# Fitting a helical minibinder to a serine/threonine kinase

A tryptophan sits on a helix of this serine/threonine kinase from Oscillatoriales, its broad ring flanked in sequence by two aspartates. The surrounding site mixes aromatic side chains with charged ones, and a 67-residue minibinder is modelled against it.

Target sequence: MVVSDVKLCSDRGVDYTTLQDLLANGQWKAASRETSRVILMAARHTSNSELSASDVEKLPCLDLQTIDQLWVASSDGHFGFSVQYQIWENLGKGTDWDSYCQLGDALGWRTGGSWISFFKLIYNLQAPPGHLPFAHKWFFSVMNRIEACQN

Starting binder sequence: SLRPLLRRLQRERADVKEDDTPFDRMYVRFLIQGASGRAKTASDRAFLREFAEEFLALRRRVRAARQ

A model of the two together, with the target as the first chain:
Amino acid sequence: MVVSDVKLCSDRGVDYTTLQDLLANGQWKAASRETSRVILMAARHTSNSELSASDVEKLPCLDLQTIDQLWVASSDGHFGFSVQYQIWENLGKGTDWDSYCQLGDALGWRTGGSWISFFKLIYNLQAPPGHLPFAHKWFFSVMNRIEACQN
Amino acid sequence: SLRPLLRRLQRERADVKEDDTPFDRMYVRFLIQGASGRAKTASDRAFLREFAEEFLALRRRVRAARQ
């Protein structure tokens, strides 16, 4: 699937055109910032500051699907929340501290025992599978939403 | 030392159970594990502090909204 063919759907009236354009042009860093912005809009109205784990739990399934399809299509299956979910599932879907460290190692969010900052992420296709988008603080919320939306 | 943070998280665990949000219950358990010894490196401990402070701030907003 080509990223321009992804149908842009939202249960909250969110416009995903900017995200689509950024991903189509391989602007991975800007697309990562835009992803956080549109999740905030879709999970709640634009009245607040930082995205929380509980906000992500309210993300509509249609919006999550749209965002993930954009990332998957633009990266030929290399990036996306669904790619992160599959890696987490392959590691046993652990929610304990050691399991999250193992996930961080697999996604390249953690290297040499140290967690990486947003500014030091690898914004190209040489990054590990599932490296983007950077979900870090709300990873488990996104994974829970993926599971809930599969029903 | 992470002991003051651990005590705050343990108190929050009781409150989260009353709020019935399954994710918040899982997340506070995750943070307690880190604070009680699993976050061994300086980077892990810094990461834990950042996550825990954000979580505790959100919980304060949840409690305020219940009033």

Every structure and binding outcome here is a computer prediction, not a measurement.

In the starting design, the binder's second helix runs past target Phe140 and Trp97, a loop passes over Trp97, and the third helix meets target Trp115, His136 and Lys137. Each variant is made from the current lead, the best design so far, and compared with it. Its replacements carry forward only if it takes the lead.

## Phe47Leu/Leu48Val

What happens when two neighbours on the binder's third helix shrink?

Result: Computed binding goes down sharply. In the starting design, binder Phe47 lies against target Trp97, Tyr100, Trp115 and His136, while binder Leu48 touches Trp97. The variant cannot be placed reliably. Smaller side chains may underfill this aromatic patch, but their separate effects are unknown.

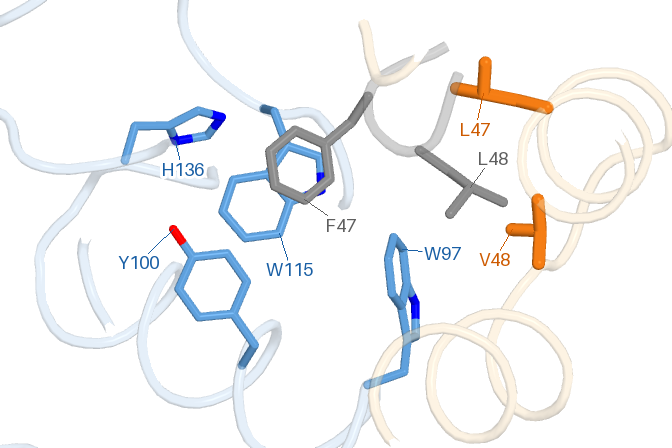
Phe47Leu/Leu48Val laid onto the earlier pose, with old side chains gray, new ones orange, and target Trp97, Tyr100, Trp115 and His136 blue. Only one of the repeated predictions is pictured each time, with dashes for its possible hydrogen bonds; the discussion ignores those that don't recur across predictions.

## Phe51Leu/Leu58Glu

How do a leucine and a glutamate fare farther along that helix?

Result: The variant is predicted to bind more tightly and becomes the current lead. Binder Leu51 keeps the old ring's contact with target Lys137 but leaves His136. Where binder Leu58 only grazed target Ala53, Glu58 hydrogen-bonds to target Ser54. Elsewhere, binder Thr41 gains a hydrogen bond to the target's Gly113 backbone, though some contacts with target Trp97 disappear. The new polar bonds may outweigh those losses.

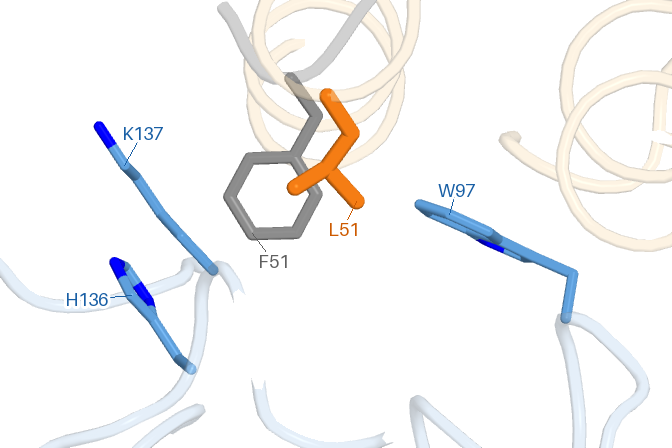
Phe51Leu beside target Trp97, His136 and Lys137.

## Phe23Ser/Leu48Met

What comes of serine on the second helix and methionine on the third?

Result: The modelled interaction gets weaker. Binder Phe23 rests against target Glu57, Phe140, Ser141 and Asn144. Serine hydrogen-bonds to the polar members of that group but loses Phe140, while binder Met48 still touches target Trp97. The new bonds may not repay the loss of a large nonpolar surface.

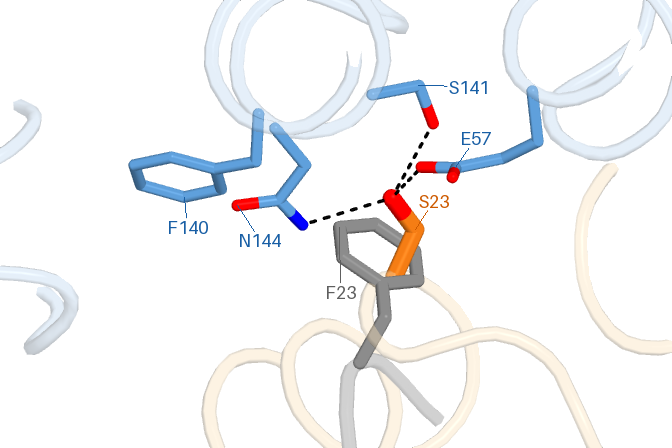
Phe23Ser with target Glu57, Phe140, Ser141 and Asn144.

## Phe30Thr/Leu48Met

What if the same methionine accompanies threonine at binder position 30?

Result: This pair is predicted to diminish binding. Binder Phe30, on the second helix, nestles among target Asp96, Trp97, Tyr100 and Phe140. Threonine keeps only Trp97 and adds a hydrogen bond to the target's Thr95 backbone, so it is probably too short to span the patch. Binder Met48 again stays against Trp97.

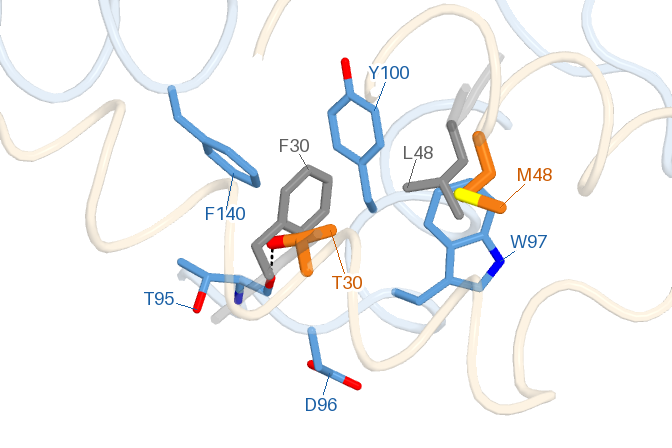
Phe30Thr/Leu48Met near target Thr95, Asp96, Trp97, Tyr100 and Phe140.

## Tyr27Met/Leu48Met

How does the binder respond to two new methionines?

Result: It is inferior by the score. Binder Met27 touches target Phe140 from the second helix, as the lead's tyrosine does, and Met48 keeps target Trp97, so these contacts do not explain the drop. Elsewhere, binder Thr41 loses its hydrogen bond and binder Phe47 trades target Trp115 for Trp97. Leu48Met recurs in three poorer variants and may itself carry a cost.

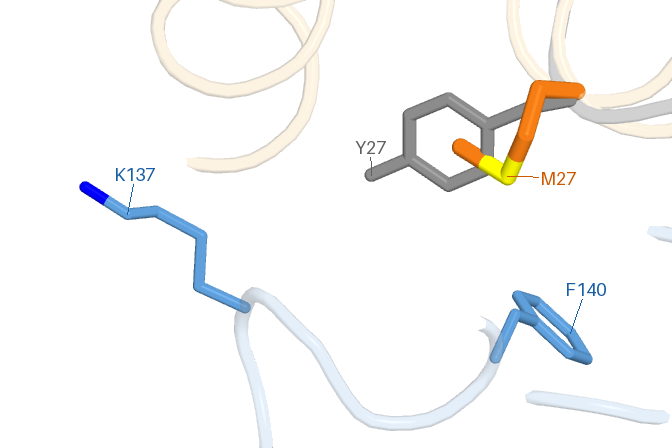
Tyr27Met next to target Lys137 and Phe140.

## Asp44Leu/Leu51Met

What do leucine and methionine do at these third-helix positions?

Result: The variant is predicted to bind far more weakly. Binder Asp44 forms a salt bridge with target Arg110, hydrogen-bonds to Trp115 and lies against Trp97, while binder Leu51 touches target Lys137. No dependable pose emerges for the variant. Leucine can make neither of aspartate's polar bonds, a plausible cause.

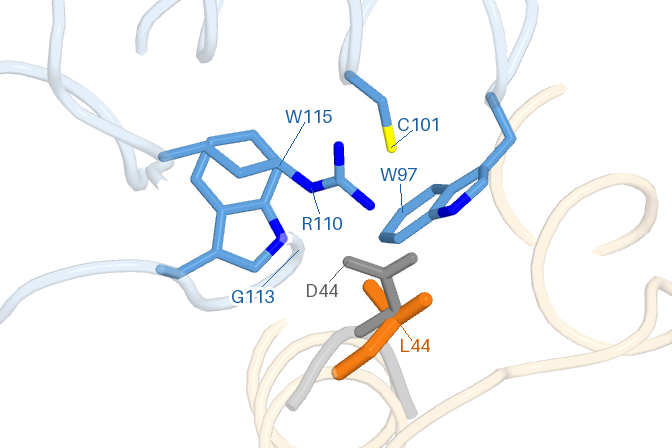
Asp44Leu laid onto the earlier pose, among target Trp97, Arg110 and Trp115.

## Phe30Asn/Glu54Gly

What follows when a ring becomes an amide and a glutamate becomes glycine?

Result: Computed binding falls steeply, and the binder's placement is uncertain. Small, polar asparagine seems a poor substitute for binder Phe30 among target Trp97, Tyr100 and Phe140. Binder Glu54 only skims the target in the current lead, but glycine there could loosen the third helix.

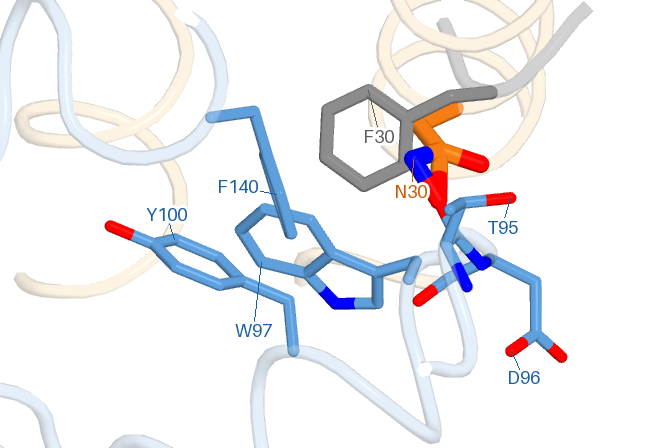
Phe30Asn with target Asp96, Trp97, Tyr100 and Phe140.

## Tyr27Val/Gln33Lys

How do valine and lysine affect the second helix's fit?

Result: The modelled interaction gets much weaker, with no trustworthy pose to inspect. In the lead, binder Tyr27 meets target Phe140, and binder Gln33 touches target Asp96 while hydrogen-bonding to the Trp97 backbone. Valine is shorter than tyrosine and a poor helix former, and lysine lacks glutamine's amide. Either could matter.

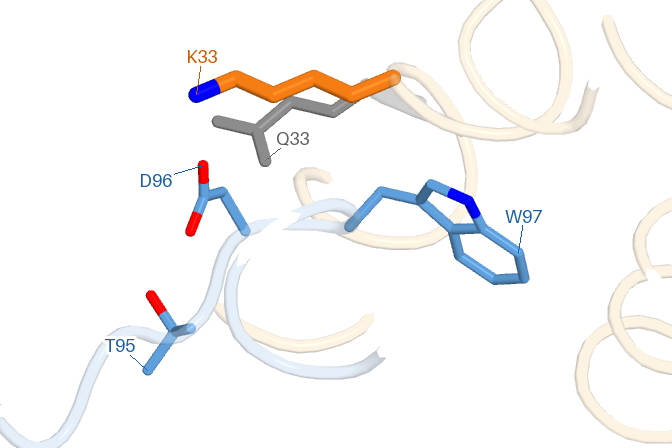
Gln33Lys beside target Thr95, Asp96 and Trp97.

## Phe23Gln/Phe47Leu

What if each of the binder's contacting helices exchanges a phenylalanine?

Result: This variant is far inferior by the score. Binder Gln23 merely brushes target Glu57, Ser141 and Asn144, and misses Phe140. Binder Leu47 touches target Trp97 and Trp115, whereas the ring reached Tyr100, Trp115 and His136. Thinner packing in two places at once may explain the size of the drop.

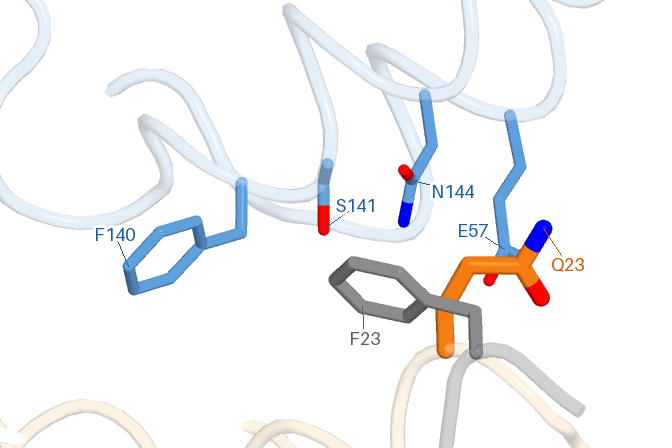
Phe23Gln near target Glu57, Phe140, Ser141 and Asn144.

## Phe30Met/Gln33Lys

How does methionine fare at binder position 30, with lysine a turn away?

Result: Computed binding goes down. Binder Met30 reaches the same target residues as phenylalanine, namely Asp96, Trp97, Tyr100 and Phe140. Binder Lys33 makes no lasting contact, giving up glutamine's hydrogen bond to the target backbone. A positive charge near the target's aspartates apparently does not guarantee a salt bridge, and methionine's flexibility may cost something too.

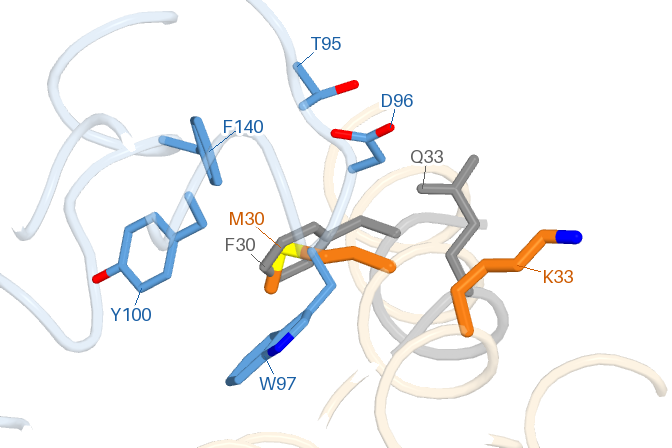
Phe30Met/Gln33Lys with target Asp96, Trp97, Tyr100 and Phe140.

## Phe30Arg/Asp44Pro

What happens with arginine in the second helix and proline in the third?

Result: The pair is predicted to diminish binding greatly, and the complex has no reliable arrangement. Binder Arg30 would bring a charge among the target rings that Phe30 contacts. Binder Pro44 cannot reproduce aspartate's bonds to target Arg110 and Trp115, and might also distort its helix.

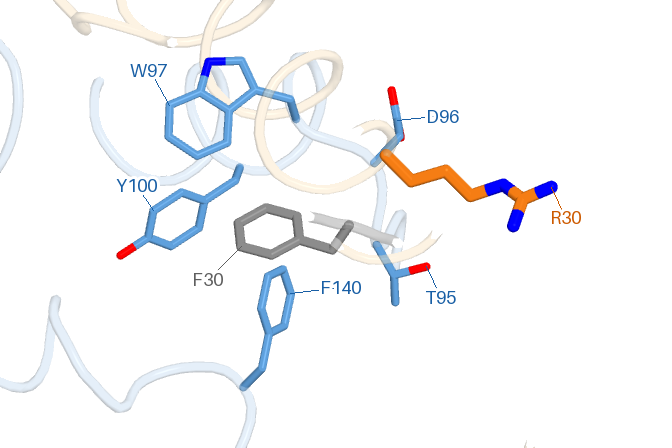
Phe30Arg laid onto the earlier pose, near target Trp97, Tyr100 and Phe140.

## Asp44Leu/Leu51Tyr

What does leucine at binder position 44 do when paired with tyrosine at 51?

Result: Predicted binding is again much weaker, and the pose is unresolved. Binder position 51, beside target Lys137, holds a ring in the starting design, so tyrosine's bulk seems the less likely cause. Suspicion falls on losing the bonds from binder Asp44 to target Arg110 and Trp115, although that change is not tested alone.

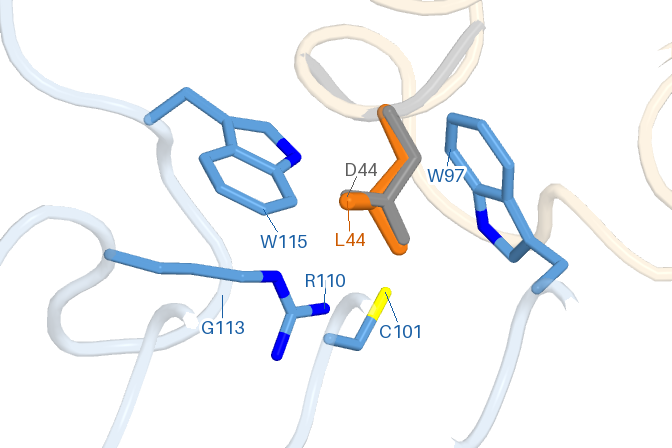
Asp44Leu laid onto the earlier pose, with target Trp97, Cys101, Arg110, Gly113 and Trp115.

## Phe23Asn/Leu48Phe

What if the binder drops a ring from one helix and adds one to another?

Result: Computed binding goes down a long way, leaving no credible placement. Asparagine probably cannot cover the surface that binder Phe23 occupies around target Phe140 and Ser141. Phenylalanine in place of binder Leu48 may also crowd target Trp97.

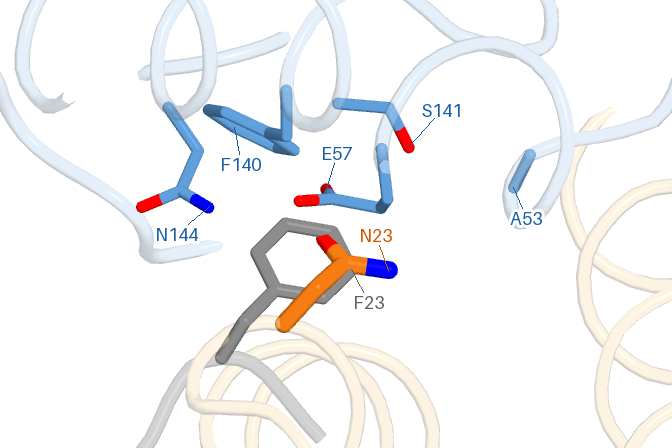
Phe23Asn laid onto the earlier pose, beside target Glu57, Phe140, Ser141 and Asn144.

## Asp15Gln/Asp20Gly

What comes of replacing aspartates in the binder's first helix and the loop after it?

Result: The pair is predicted to boost binding, and this variant becomes the current lead. Neither position touches the target steadily before or after, so contacts offer no explanation. Removing negative charge might ease the approach to the site's acidic residues, or glycine might relax the loop, but both ideas are conjecture.

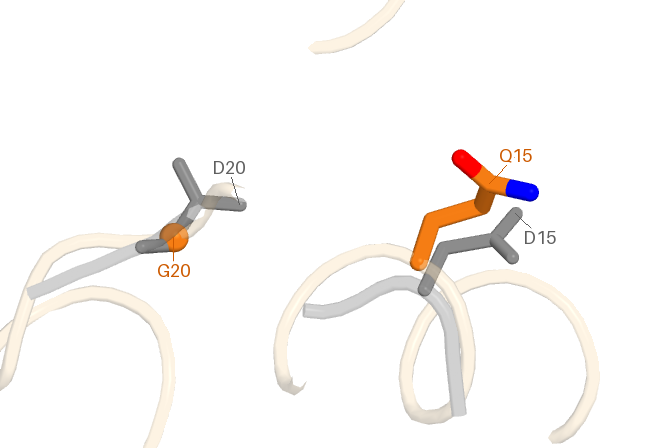
Asp15Gln/Asp20Gly on the binder, with no target residue close enough to draw.

## Ala39Ser/Leu51Pro

How do serine in a loop and proline in the third helix affect the binder?

Result: The modelled interaction becomes far weaker. Binder Ser39 loses alanine's contact with target Trp97, and binder Pro51 touches target His136 instead of Lys137. Binder Arg38 also lets go of target Trp97 and Asp98, and the bond from binder Thr41 vanishes. Proline may bend the helix, serine may unsettle the loop, or both.

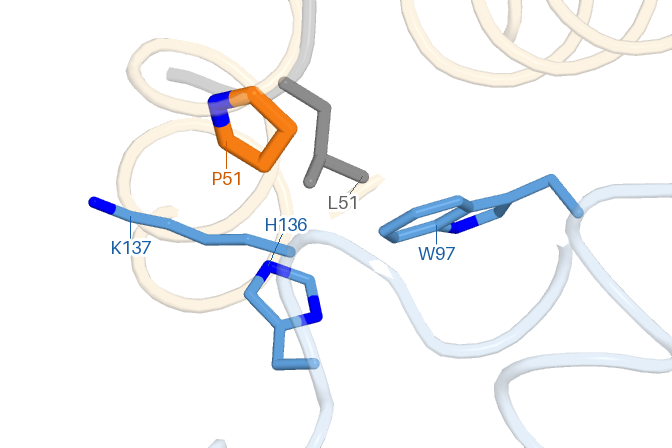
Leu51Pro near target Trp97, His136 and Lys137.

## Arg38Gly/Phe47Leu

What happens when leucine at binder position 47 comes with a loop glycine?

Result: Computed binding is about unchanged, and the lead stays. Binder Gly38 gives up arginine's salt bridge to target Asp98 and most of its contact with Trp97. Binder Leu47 keeps target Tyr100, Trp115 and His136, though not Lys137, and binder Leu51 gains Tyr100. Leucine can evidently serve here, so the earlier drops with Phe47Leu may depend on its partner replacements or on the earlier leads.

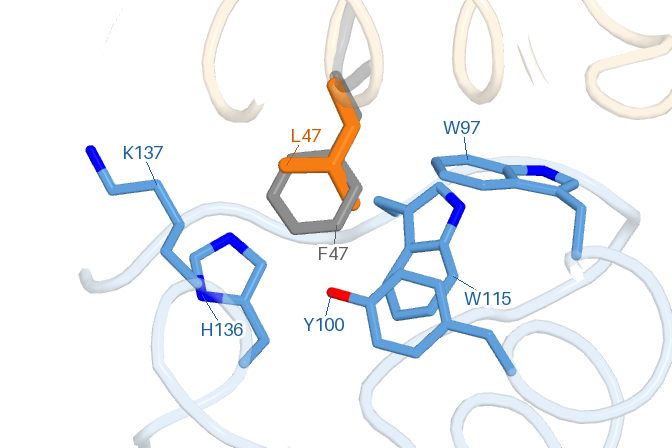
Phe47Leu among target Trp97, Tyr100, Trp115, His136 and Lys137.

## Phe30Met/Phe47Asp

How do methionine and aspartate compare with these two binder rings?

Result: The variant is predicted to bind much more weakly, and the binder shifts position. Binder Met30 lands on target Ile116 and Phe134, away from the old patch around Trp97, while binder Asp47 finds no stable partner. Since Met30 stays in place in an earlier variant, the likelier cause is a charge facing the rings of target Tyr100 and Trp115.

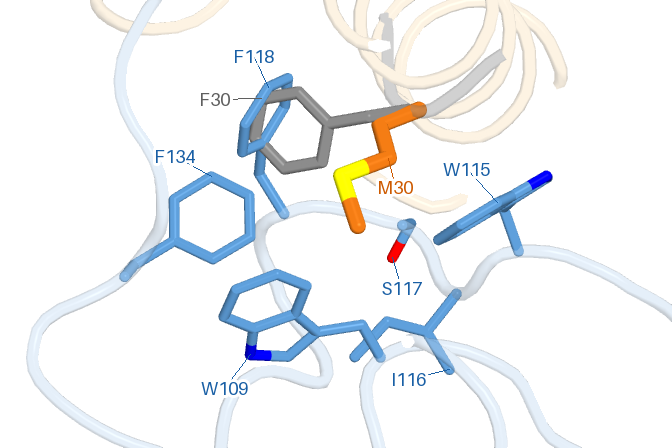
Phe30Met with the old binder laid onto the new pose, near target Trp115, Ile116 and Phe134.

## What this target wants from a binder

The best design overall carries Asp15Gln/Asp20Gly/Phe51Leu/Leu58Glu. It is predicted to bind far more tightly than the start, and its interface is modelled with confidence.

Final binder sequence: SLRPLLRRLQRERAQVKEDGTPFDRMYVRFLIQGASGRAKTASDRAFLRELAEEFLAERRRVRAARQ

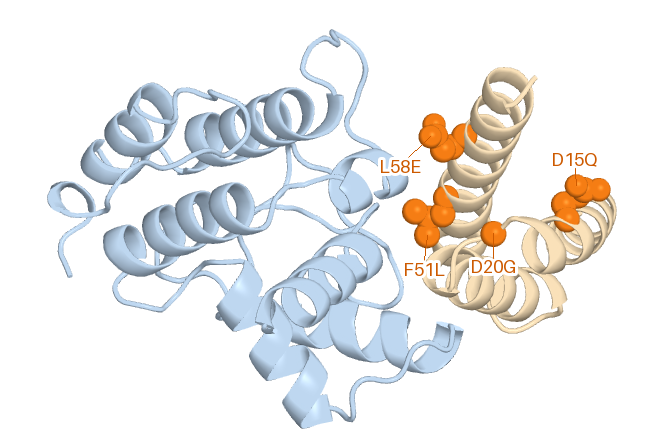
The whole final complex, with the target pale blue, the binder pale orange and side chains that differ from the start as orange spheres.

Because replacements come in pairs, lessons about single positions are inferences. The predictions favor large nonpolar side chains over the target's rings: binder Phe23 and Tyr27 at target Phe140, binder Phe30 among target Trp97, Tyr100 and Phe140, and binder Leu48 on Trp97. Binder position 47 suits phenylalanine, or leucine in one setting.

Around that core, they favor well-placed polar groups: binder Asp44 at target Arg110 and Trp115, and binder Gln33 at the target's Trp97 backbone. The binder pairs Leu51 with Glu58, and Gln15 with Gly20, are also favored, while its Arg38 salt bridge appears dispensable in at least one combination.

The predictions argue against polar or charged side chains at binder positions 23, 30 and 47, against losing the carboxylate at 44 or the amide at 33, and against proline in the third helix.